The site addressed here, on a nuclear transport factor 2 family protein from Nocardia, posed a problem of mixed chemistry. Acidic and basic side chains lay close together on a helical surface, bordered by loops bearing threonine, proline and phenylalanine. An antibody Fv therefore had to accommodate both signs of charge beside a nonpolar patch. All complexes were modeled, and every binding outcome is a prediction from those models rather than a measurement.

Target sequence: MGAENYKQLMQTVFAELAQGRPARLFEIMADDCRWTVIGTTPWSGHHAGRQAIDDFVEMVDRRFTGRITSTADRFIAEGEYVVVQFHGHATTTEGRPYNNTYCWVCRLIDGKLRQITEYADTQLAMTTLFSS

Starting Fv: VH: DVQLQESGPSLVKPSQTLSLTCSVTGDSSKIYRLSWIRKFPGNRLEYMGFVKNDGFARYNPSLKSRISITRDTSKNQYYLDLNSVTTEDTATYYCANYPLDYWGQGTLVTVSA VL: DIVLTQSPATLSVTPGNSVSLSCRASQSIFFLLHWYQQKSHESPRLLIKYADELMSGIPSRFSGSGSGTDFTLSINSVETEDFGMYFCQQDYIVFLTFGGGTKLEIK

Predicted starting complex, target first:
Amino acid sequence: MGAENYKQLMQTVFAELAQGRPARLFEIMADDCRWTVIGTTPWSGHHAGRQAIDDFVEMVDRRFTGRITSTADRFIAEGEYVVVQFHGHATTTEGRPYNNTYCWVCRLIDGKLRQITEYADTQLAMTTLFSS
Amino acid sequence: DVQLQESGPSLVKPSQTLSLTCSVTGDSSKIYRLSWIRKFPGNRLEYMGFVKNDGFARYNPSLKSRISITRDTSKNQYYLDLNSVTTEDTATYYCANYPLDYWGQGTLVTVSA
Amino acid sequence: DIVLTQSPATLSVTPGNSVSLSCRASQSIFFLLHWYQQKSHESPRLLIKYADELMSGIPSRFSGSGSGTDFTLSINSVETEDFGMYFCQQDYIVFLTFGGGTKLEIK
């Protein structure tokens, strides 16, 4: 599958994420997918395999009320990689807005998502999510 | 405000299924992740698992396939089923909202022959 | 699993004196540690979230400190209503765990 097809696949994922629907993302993940979050926050590190990713997603999701939406700003594809710049909207359980900016470096192999490296504003995460 | 209350049998025989109900009154919109926690004799607390309002649930691996946590949003009720109980399952059972800020009163369940 | 070790198991104190309760985690949990009080025949009550953030309605004589693996709950000038059990709880991994508790009792 070429880079343009991988770009289109990730576009279908983000069409759903913009509506707060993550199911397509998890559907295209390989069983051995690794989701790496940069930095030294409580969420930072390597989340490898389905169970670790499910645990990570729940740890994130429980901090928020309502839908978490992610709106893509740009897709860049080359070889096995698709880079997505996007912005998020979420509200914490305390009612605070959490509107981070992200860059995902995604690696796709055989039509499956094998790696996500997530870059984000880690200071916003620390000040909004883990302090009052 | 929101209030949580556990109900169910206080005595269950070994090998049976322990079934409890958590009823929510007041502002039920504040309940997002309903958790079950139990307190053993000797004051040890164990987090058993949770269910979200969409039906997604996760269970403590220590309970393996013995546990089921479900909900009926039309009744504002949440349920705990624990299969194949032994005397080691004797405890006070609580329902609580994540982040464990609202707790029910607790219900003592004794497992005895 | 993340193990939380509370010490001492029992702490006897005369009202008016100050005490400190310890909770140690088996691995770093950052600031994701909460403290609960449970009095006889009552449900647990959340006192402090995120190691040091006092919940609304909790007396200012309660305070928390620590990060990483070592955490402390302090009570300045213990009152008679403060006697009971105190539990720490980690909120870092999806399956929450509790410490074994410290019983605060009258000397």

Residues are numbered sequentially along each chain, without an antibody numbering scheme. In the starting model, heavy-chain R33, K52 and R58 faced the acidic target residues D55, E58 and D61. Heavy-chain Y98 and light-chain CDR-L3 converged on target R62, while light-chain F30, L32 and Y92 lay against target P42. Each mutant was compared with the parent sequence, meaning the best design up to that point.

## Mutant 1: light-chain Y50F

Light-chain Y50F left predicted binding essentially unchanged. The CDR-L2 tyrosine had hydrogen-bonded to target R63, whereas phenylalanine, lacking the hydroxyl, only grazed target E94. That hydrogen bond apparently contributed little in this background. The parent sequence was retained.

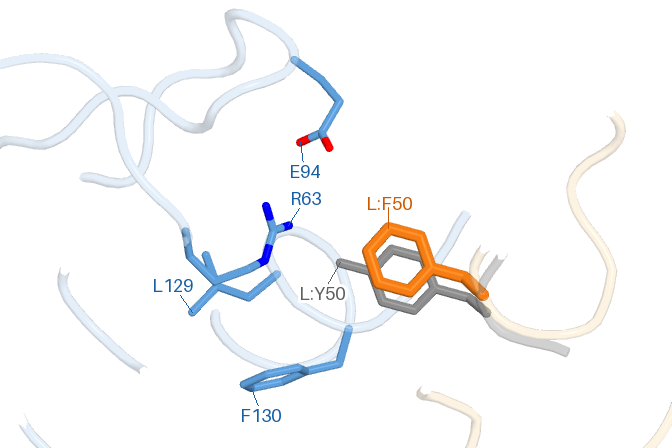
Light-chain Y50F is shown with target R63, E94, L129 and F130, with the old side chain in gray, the new one in orange and target residues in blue. Only one of the repeated predictions is pictured each time, with dashes for its possible hydrogen bonds; some don't hold up in repeat predictions, and the text doesn't count them.

## Mutant 2: heavy-chain R58Y+Y98K

Heavy-chain R58Y+Y98K ranked far lower and was discarded. In the parent sequence, R58 of CDR-H2 formed a salt bridge with target D55, and Y98 of CDR-H3 packed against and hydrogen-bonded to target R62. The mutant could not be placed reliably, so its contacts were unknown. Losing an ion pair and bringing a lysine near an arginine were both plausible liabilities, but their effects could not be separated.

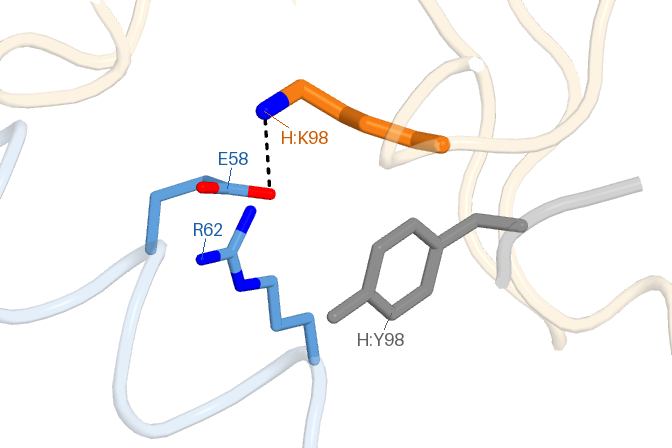
Heavy-chain Y98K is shown with target E58 and R62.

## Mutant 3: light-chain L32T

Predicted binding was weaker with light-chain L32T. The CDR-L1 leucine had rested against target P42 and F130, and the shorter, more polar threonine made no persistent contact. Light-chain E53 also came near the like-charged target E94. Reduced hydrophobic packing probably explained the decline, and leucine was kept.

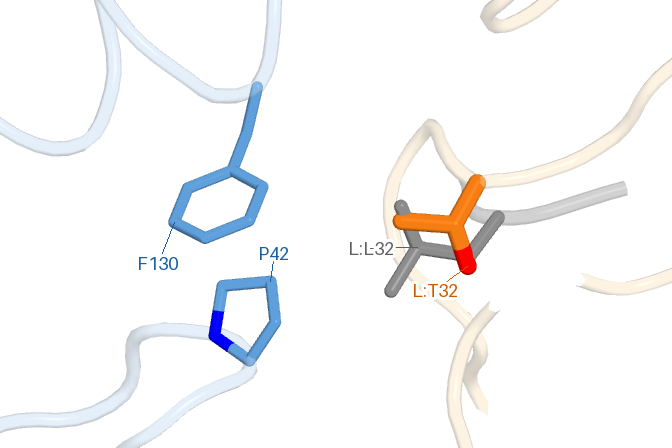
Light-chain L32T is shown with target P42 and F130.

## Mutant 4: heavy-chain Y98M

Heavy-chain Y98M was computed to be unfavorable and was not adopted. Methionine only brushed target R62, where tyrosine had supplied both packing and a hydrogen bond, and light-chain F30 lost contact with target T41. A flexible thioether seemed a poor substitute for a flat, hydroxyl-bearing ring beside this arginine.

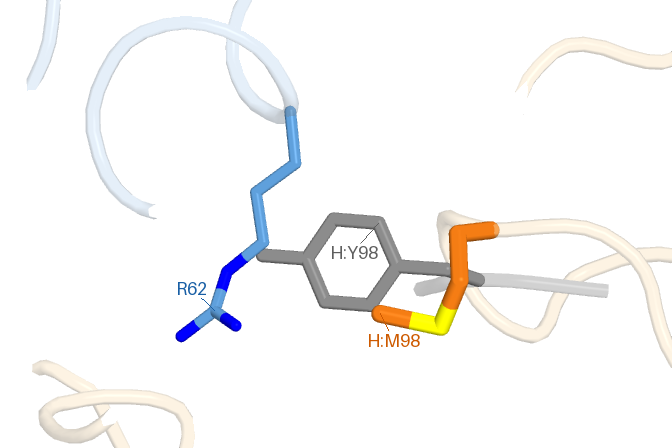
Heavy-chain Y98M is shown with target R62.

## Mutant 5: light-chain D52S

The swap light-chain D52S was predicted to boost binding, and the mutant became the parent sequence. Neither residue at this CDR-L2 position contacted the target consistently, and heavy-chain K52 lost its salt bridge with target E58. The contacts thus did not explain the gain, although removing a negative charge may have helped opposite a site rich in carboxylates.

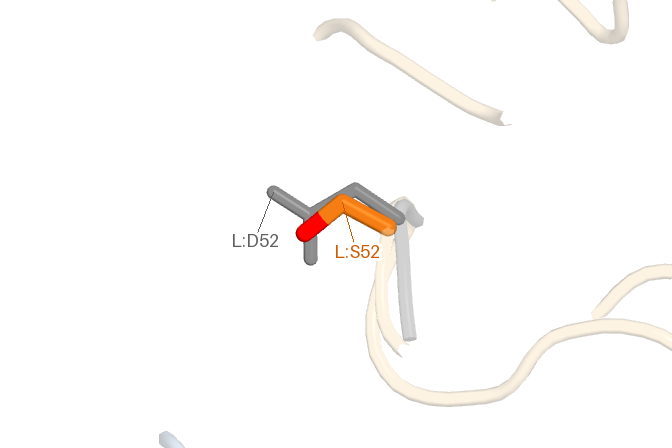
Light-chain D52S is shown with no target residue close enough to be drawn.

## Mutant 6: light-chain E53R+I93G

Light-chain E53R+I93G ranked higher, and both swaps were carried forward. In CDR-L2, E53 had packed against target S132; arginine formed a salt bridge with target E94, though it also approached the like-charged target R96. In CDR-L3, glycine preserved the backbone hydrogen bond that I93 had made to target R62, an interaction needing no side chain.

Elsewhere, light-chain S52 gained a hydrogen bond to target S132 and heavy-chain R58 gained one to the backbone of target D54, while heavy-chain Y98 lost its bond to target R62. Charge reversal near target E94 was a plausible cause of the gain, but neither swap was tested alone.

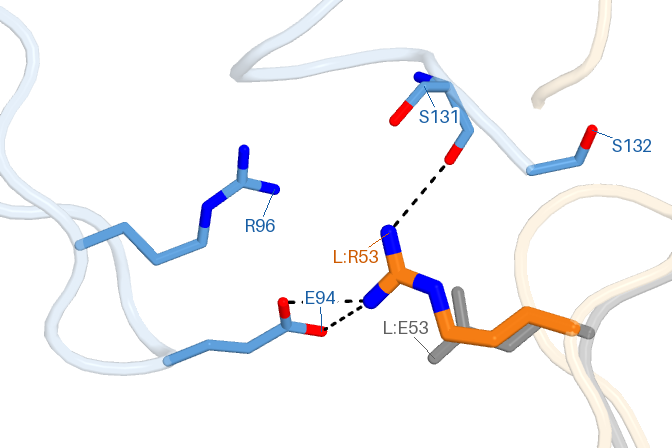
Light-chain E53R is shown with target E94, R96, S131 and S132.

## Mutant 7: heavy-chain R58P

Heavy-chain R58P was inferior by the score. Arginine had packed and ion-paired with target D55 and hydrogen-bonded to the backbone of target D54. Proline, which is uncharged and donates no hydrogen bonds, made no stable contact. Heavy-chain K52 regained its salt bridge with target E58, evidently without compensating, and R58 was retained.

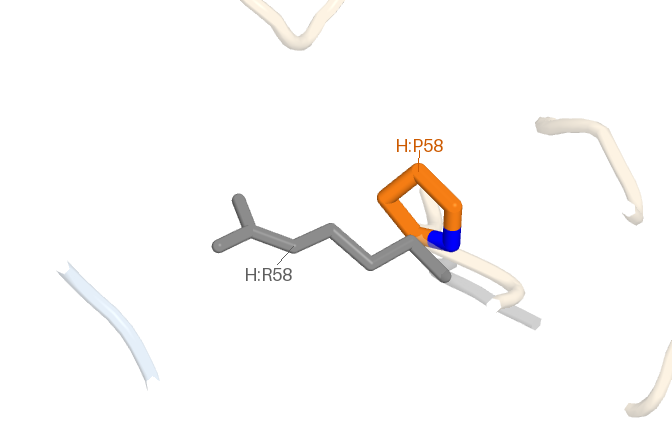
Heavy-chain R58P is shown with the old binder laid onto the new pose and no target residue close enough to be drawn.

## Mutant 8: heavy-chain S29K

With heavy-chain S29K, predicted binding stayed about the same, and the swap was not kept. Neither serine nor lysine at this CDR-H1 position engaged the target steadily. An added positive charge without a partner appeared to offer little.

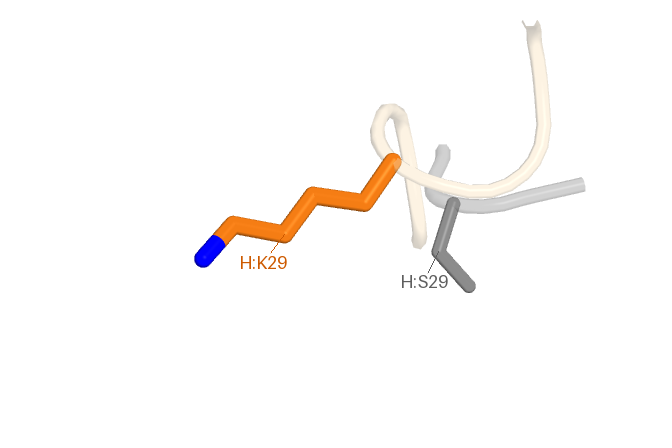
Heavy-chain S29K is shown with no target residue close enough to be drawn.

## Mutant 9: light-chain L32T

Light-chain L32T, now made in the updated parent sequence, was again predicted to diminish binding. Threonine touched target F130 this time but did not reach target P42, whereas leucine spanned both. A new hydrogen bond from light-chain Y50 to the backbone of target L129 did not offset the loss. Leucine stayed, its reach apparently mattering in both backgrounds.

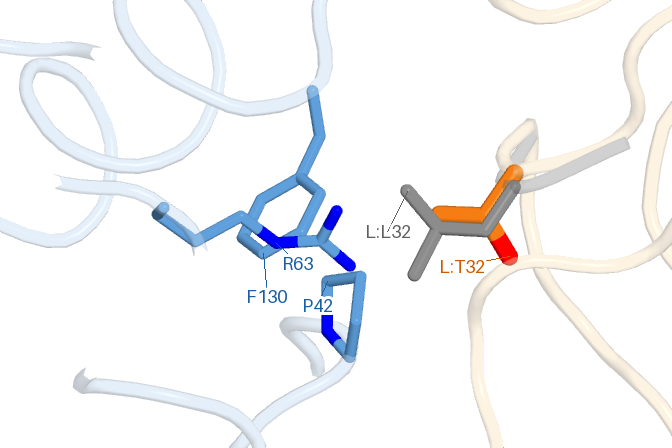
Light-chain L32T is shown with target P42, R63 and F130.

## Mutant 10: heavy-chain R58Y + light-chain V94L

The combination heavy-chain R58Y + light-chain V94L ranked lower and was set aside. Tyrosine kept the hydrogen bond to the backbone of target D54 and packed against target E58, but gave up the contacts with target D55, including the salt bridge. The CDR-L3 leucine preserved valine's packing on target D55 and E58 and its backbone bond to target R62, and additionally reached target M59.

Heavy-chain K52 regained target E58, but heavy-chain R33 lost its salt bridge with target D61, heavy-chain Y32 left target T65, and light-chain Y92 lost a hydrogen bond to the backbone of target P42. A penalty for removing the arginine would agree with mutant 7, although the effect of V94L remained unresolved.

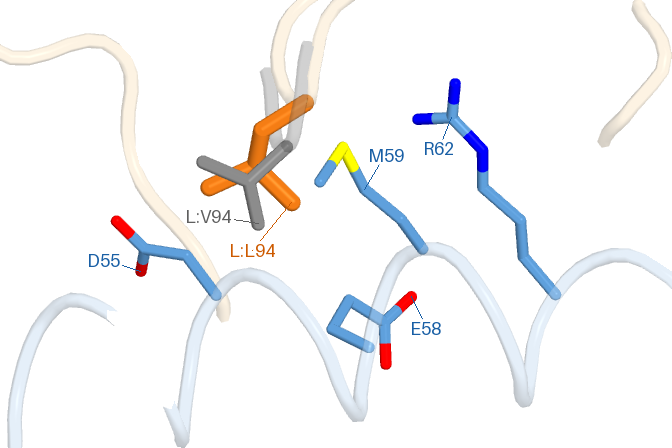
Light-chain V94L is shown with target D55, E58, M59 and R62.

## Mutant 11: light-chain F31N

Predicted binding was stronger with light-chain F31N, which was incorporated into the parent sequence. The CDR-L1 phenylalanine had made only glancing contact with target F130, whereas asparagine hydrogen-bonded to that residue's backbone. Light-chain Y50 gained hydrogen bonds to target R63 and the backbone of target L129, and heavy-chain Y98 recovered its bond to target R62. Light-chain Y92 lost its bond to the backbone of target P42. A small amide seemed to suit the accessible target backbone better than a poorly packed ring.

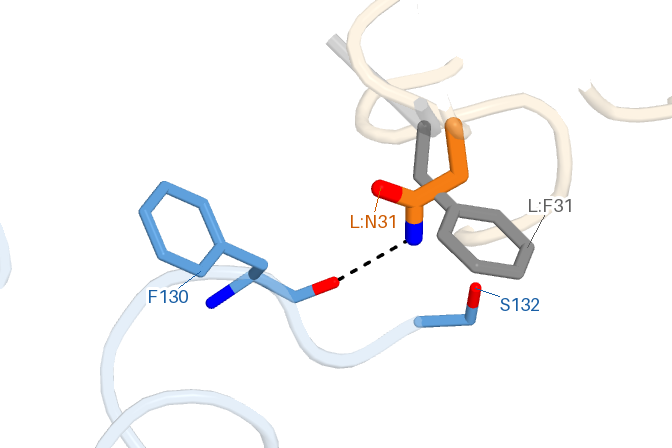
Light-chain F31N is shown with target F130 and S132.

## Mutant 12: light-chain L32Y

Light-chain L32Y was computed to be unfavorable, so leucine was retained. Tyrosine kept contact with target F130, packed against target R63 and hydrogen-bonded to the backbone of target L129, but no longer touched target P42. Light-chain F30 lost target T40 and T41, and heavy-chain Y98 lost its hydrogen bond to target R62. New contacts elsewhere, including heavy-chain Y32 with target G66 and light-chain L96 with target R62, did not compensate. The larger ring may have disturbed the fit of CDR-L1 against the target loop.

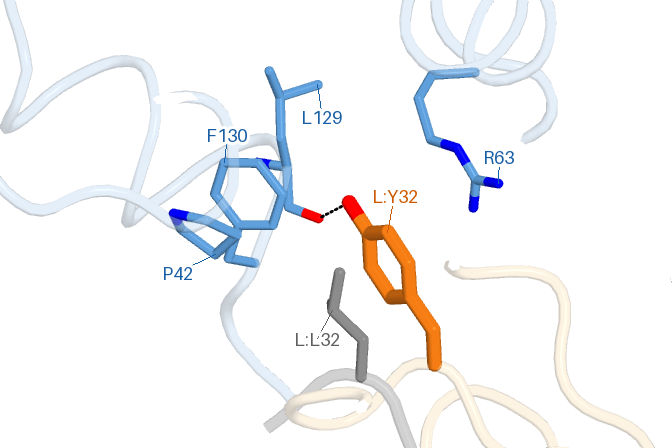
Light-chain L32Y is shown with target P42, R63, L129 and F130.

## Mutant 13: heavy-chain Y32N + light-chain L96E

Heavy-chain Y32N + light-chain L96E gave weaker predicted binding, and neither swap was kept. The CDR-H1 tyrosine had packed against target T65 and the CDR-L3 leucine had grazed target R62; neither replacement held a contact, so the glutamate formed no salt bridge. Heavy-chain R33 lost its salt bridge with target D61 and exchanged packing on target R62 for a like-charge approach. Heavy-chain Y98 also left target T93. These disruptions apparently outweighed new contacts of heavy-chain K52 and F56 with target E58, but could not be assigned to either swap.

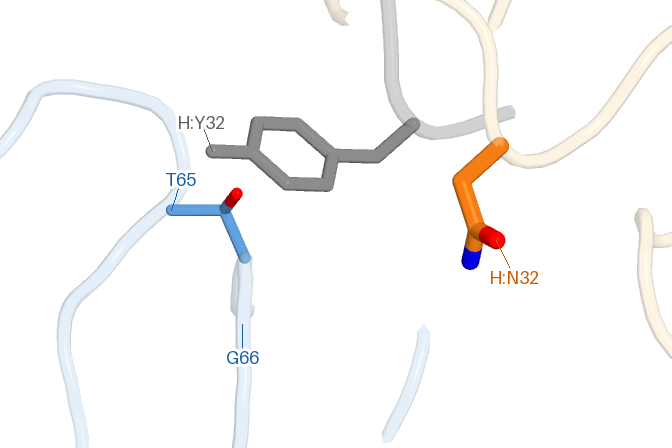
Heavy-chain Y32N is shown with target T65 and G66.

## Mutant 14: heavy-chain R33K + light-chain L32W

Heavy-chain R33K + light-chain L32W was far inferior by the score and was dropped. The CDR-H1 arginine had bridged target E58 and D61 while packing on target R62; lysine engaged only D61. Tryptophan contacted target W43, R63 and F130 but lost target P42. As with L32Y, light-chain F30 lost target T40 and T41, and heavy-chain Y98 lost its hydrogen bond to target R62. Gains elsewhere included a salt bridge between heavy-chain R58 and target E58. Excess bulk in CDR-L1 and loss of the broad guanidinium group may both have contributed.

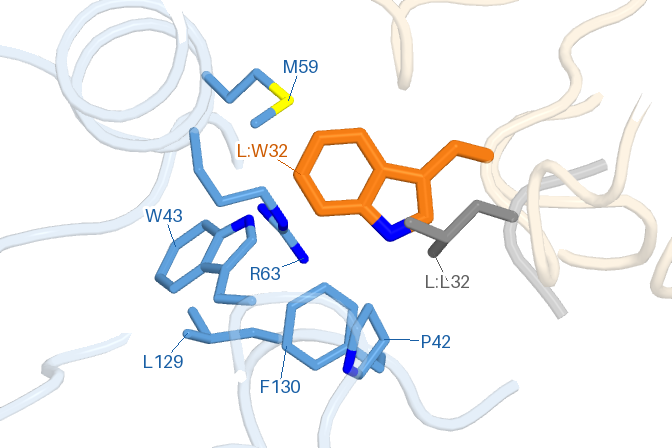
Light-chain L32W is shown with target P42, W43, M59, R63, L129 and F130.

## Mutant 15: light-chain F30H

Light-chain F30H ranked level with the parent sequence, which was retained. Phenylalanine had covered target T40, T41 and P42, while the smaller, more polar histidine touched only P42. This suggested that the threonine contacts were dispensable as long as a ring remained against the proline.

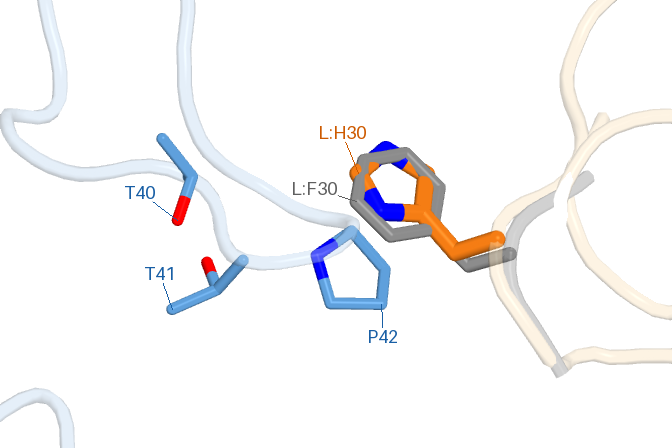
Light-chain F30H is shown with target T40, T41 and P42.

## Final design and requirements of the site

The best design was mutant 11, carrying light-chain F31N+D52S+E53R+I93G with an unchanged heavy chain. It ranked far higher than the starting Fv, and its interface was modeled with confidence.

Final Fv: VH: DVQLQESGPSLVKPSQTLSLTCSVTGDSSKIYRLSWIRKFPGNRLEYMGFVKNDGFARYNPSLKSRISITRDTSKNQYYLDLNSVTTEDTATYYCANYPLDYWGQGTLVTVSA VL: DIVLTQSPATLSVTPGNSVSLSCRASQSIFNLLHWYQQKSHESPRLLIKYASRLMSGIPSRFSGSGSGTDFTLSINSVETEDFGMYFCQQDYGVFLTFGGGTKLEIK

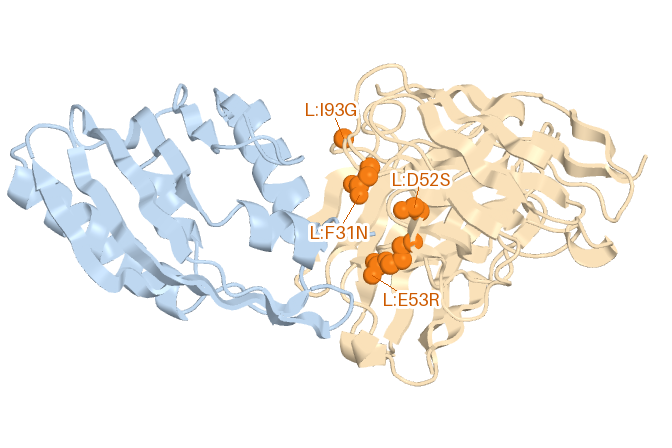
The final complex is shown with the target in pale blue, the binder in pale orange and side chains that differ from the start as orange spheres.

The predictions favored basic side chains opposite target D55, E58 and D61, supplied by heavy-chain R33, K52 and R58. Target R62 was best served by tyrosine at heavy-chain 98, alongside the carboxylate of light-chain D91 and backbone hydrogen bonds from CDR-L3. Near target P42 and F130, the models preferred a medium-sized aliphatic residue at light-chain 32 and tolerated either ring tested at light-chain 30. Toward the target's C terminus, they favored small polar residues at light-chain 31 and 52, and arginine at light-chain 53 opposite target E94, although the last was assessed only together with light-chain I93G.

The predictions argued against removing the heavy-chain arginines, replacing heavy-chain Y98, or shrinking or enlarging light-chain L32. Acidic residues in CDR-L2 also appeared undesirable, and added contacts brought no predicted benefit when they came at the expense of the fit around target P42 and the charged helix.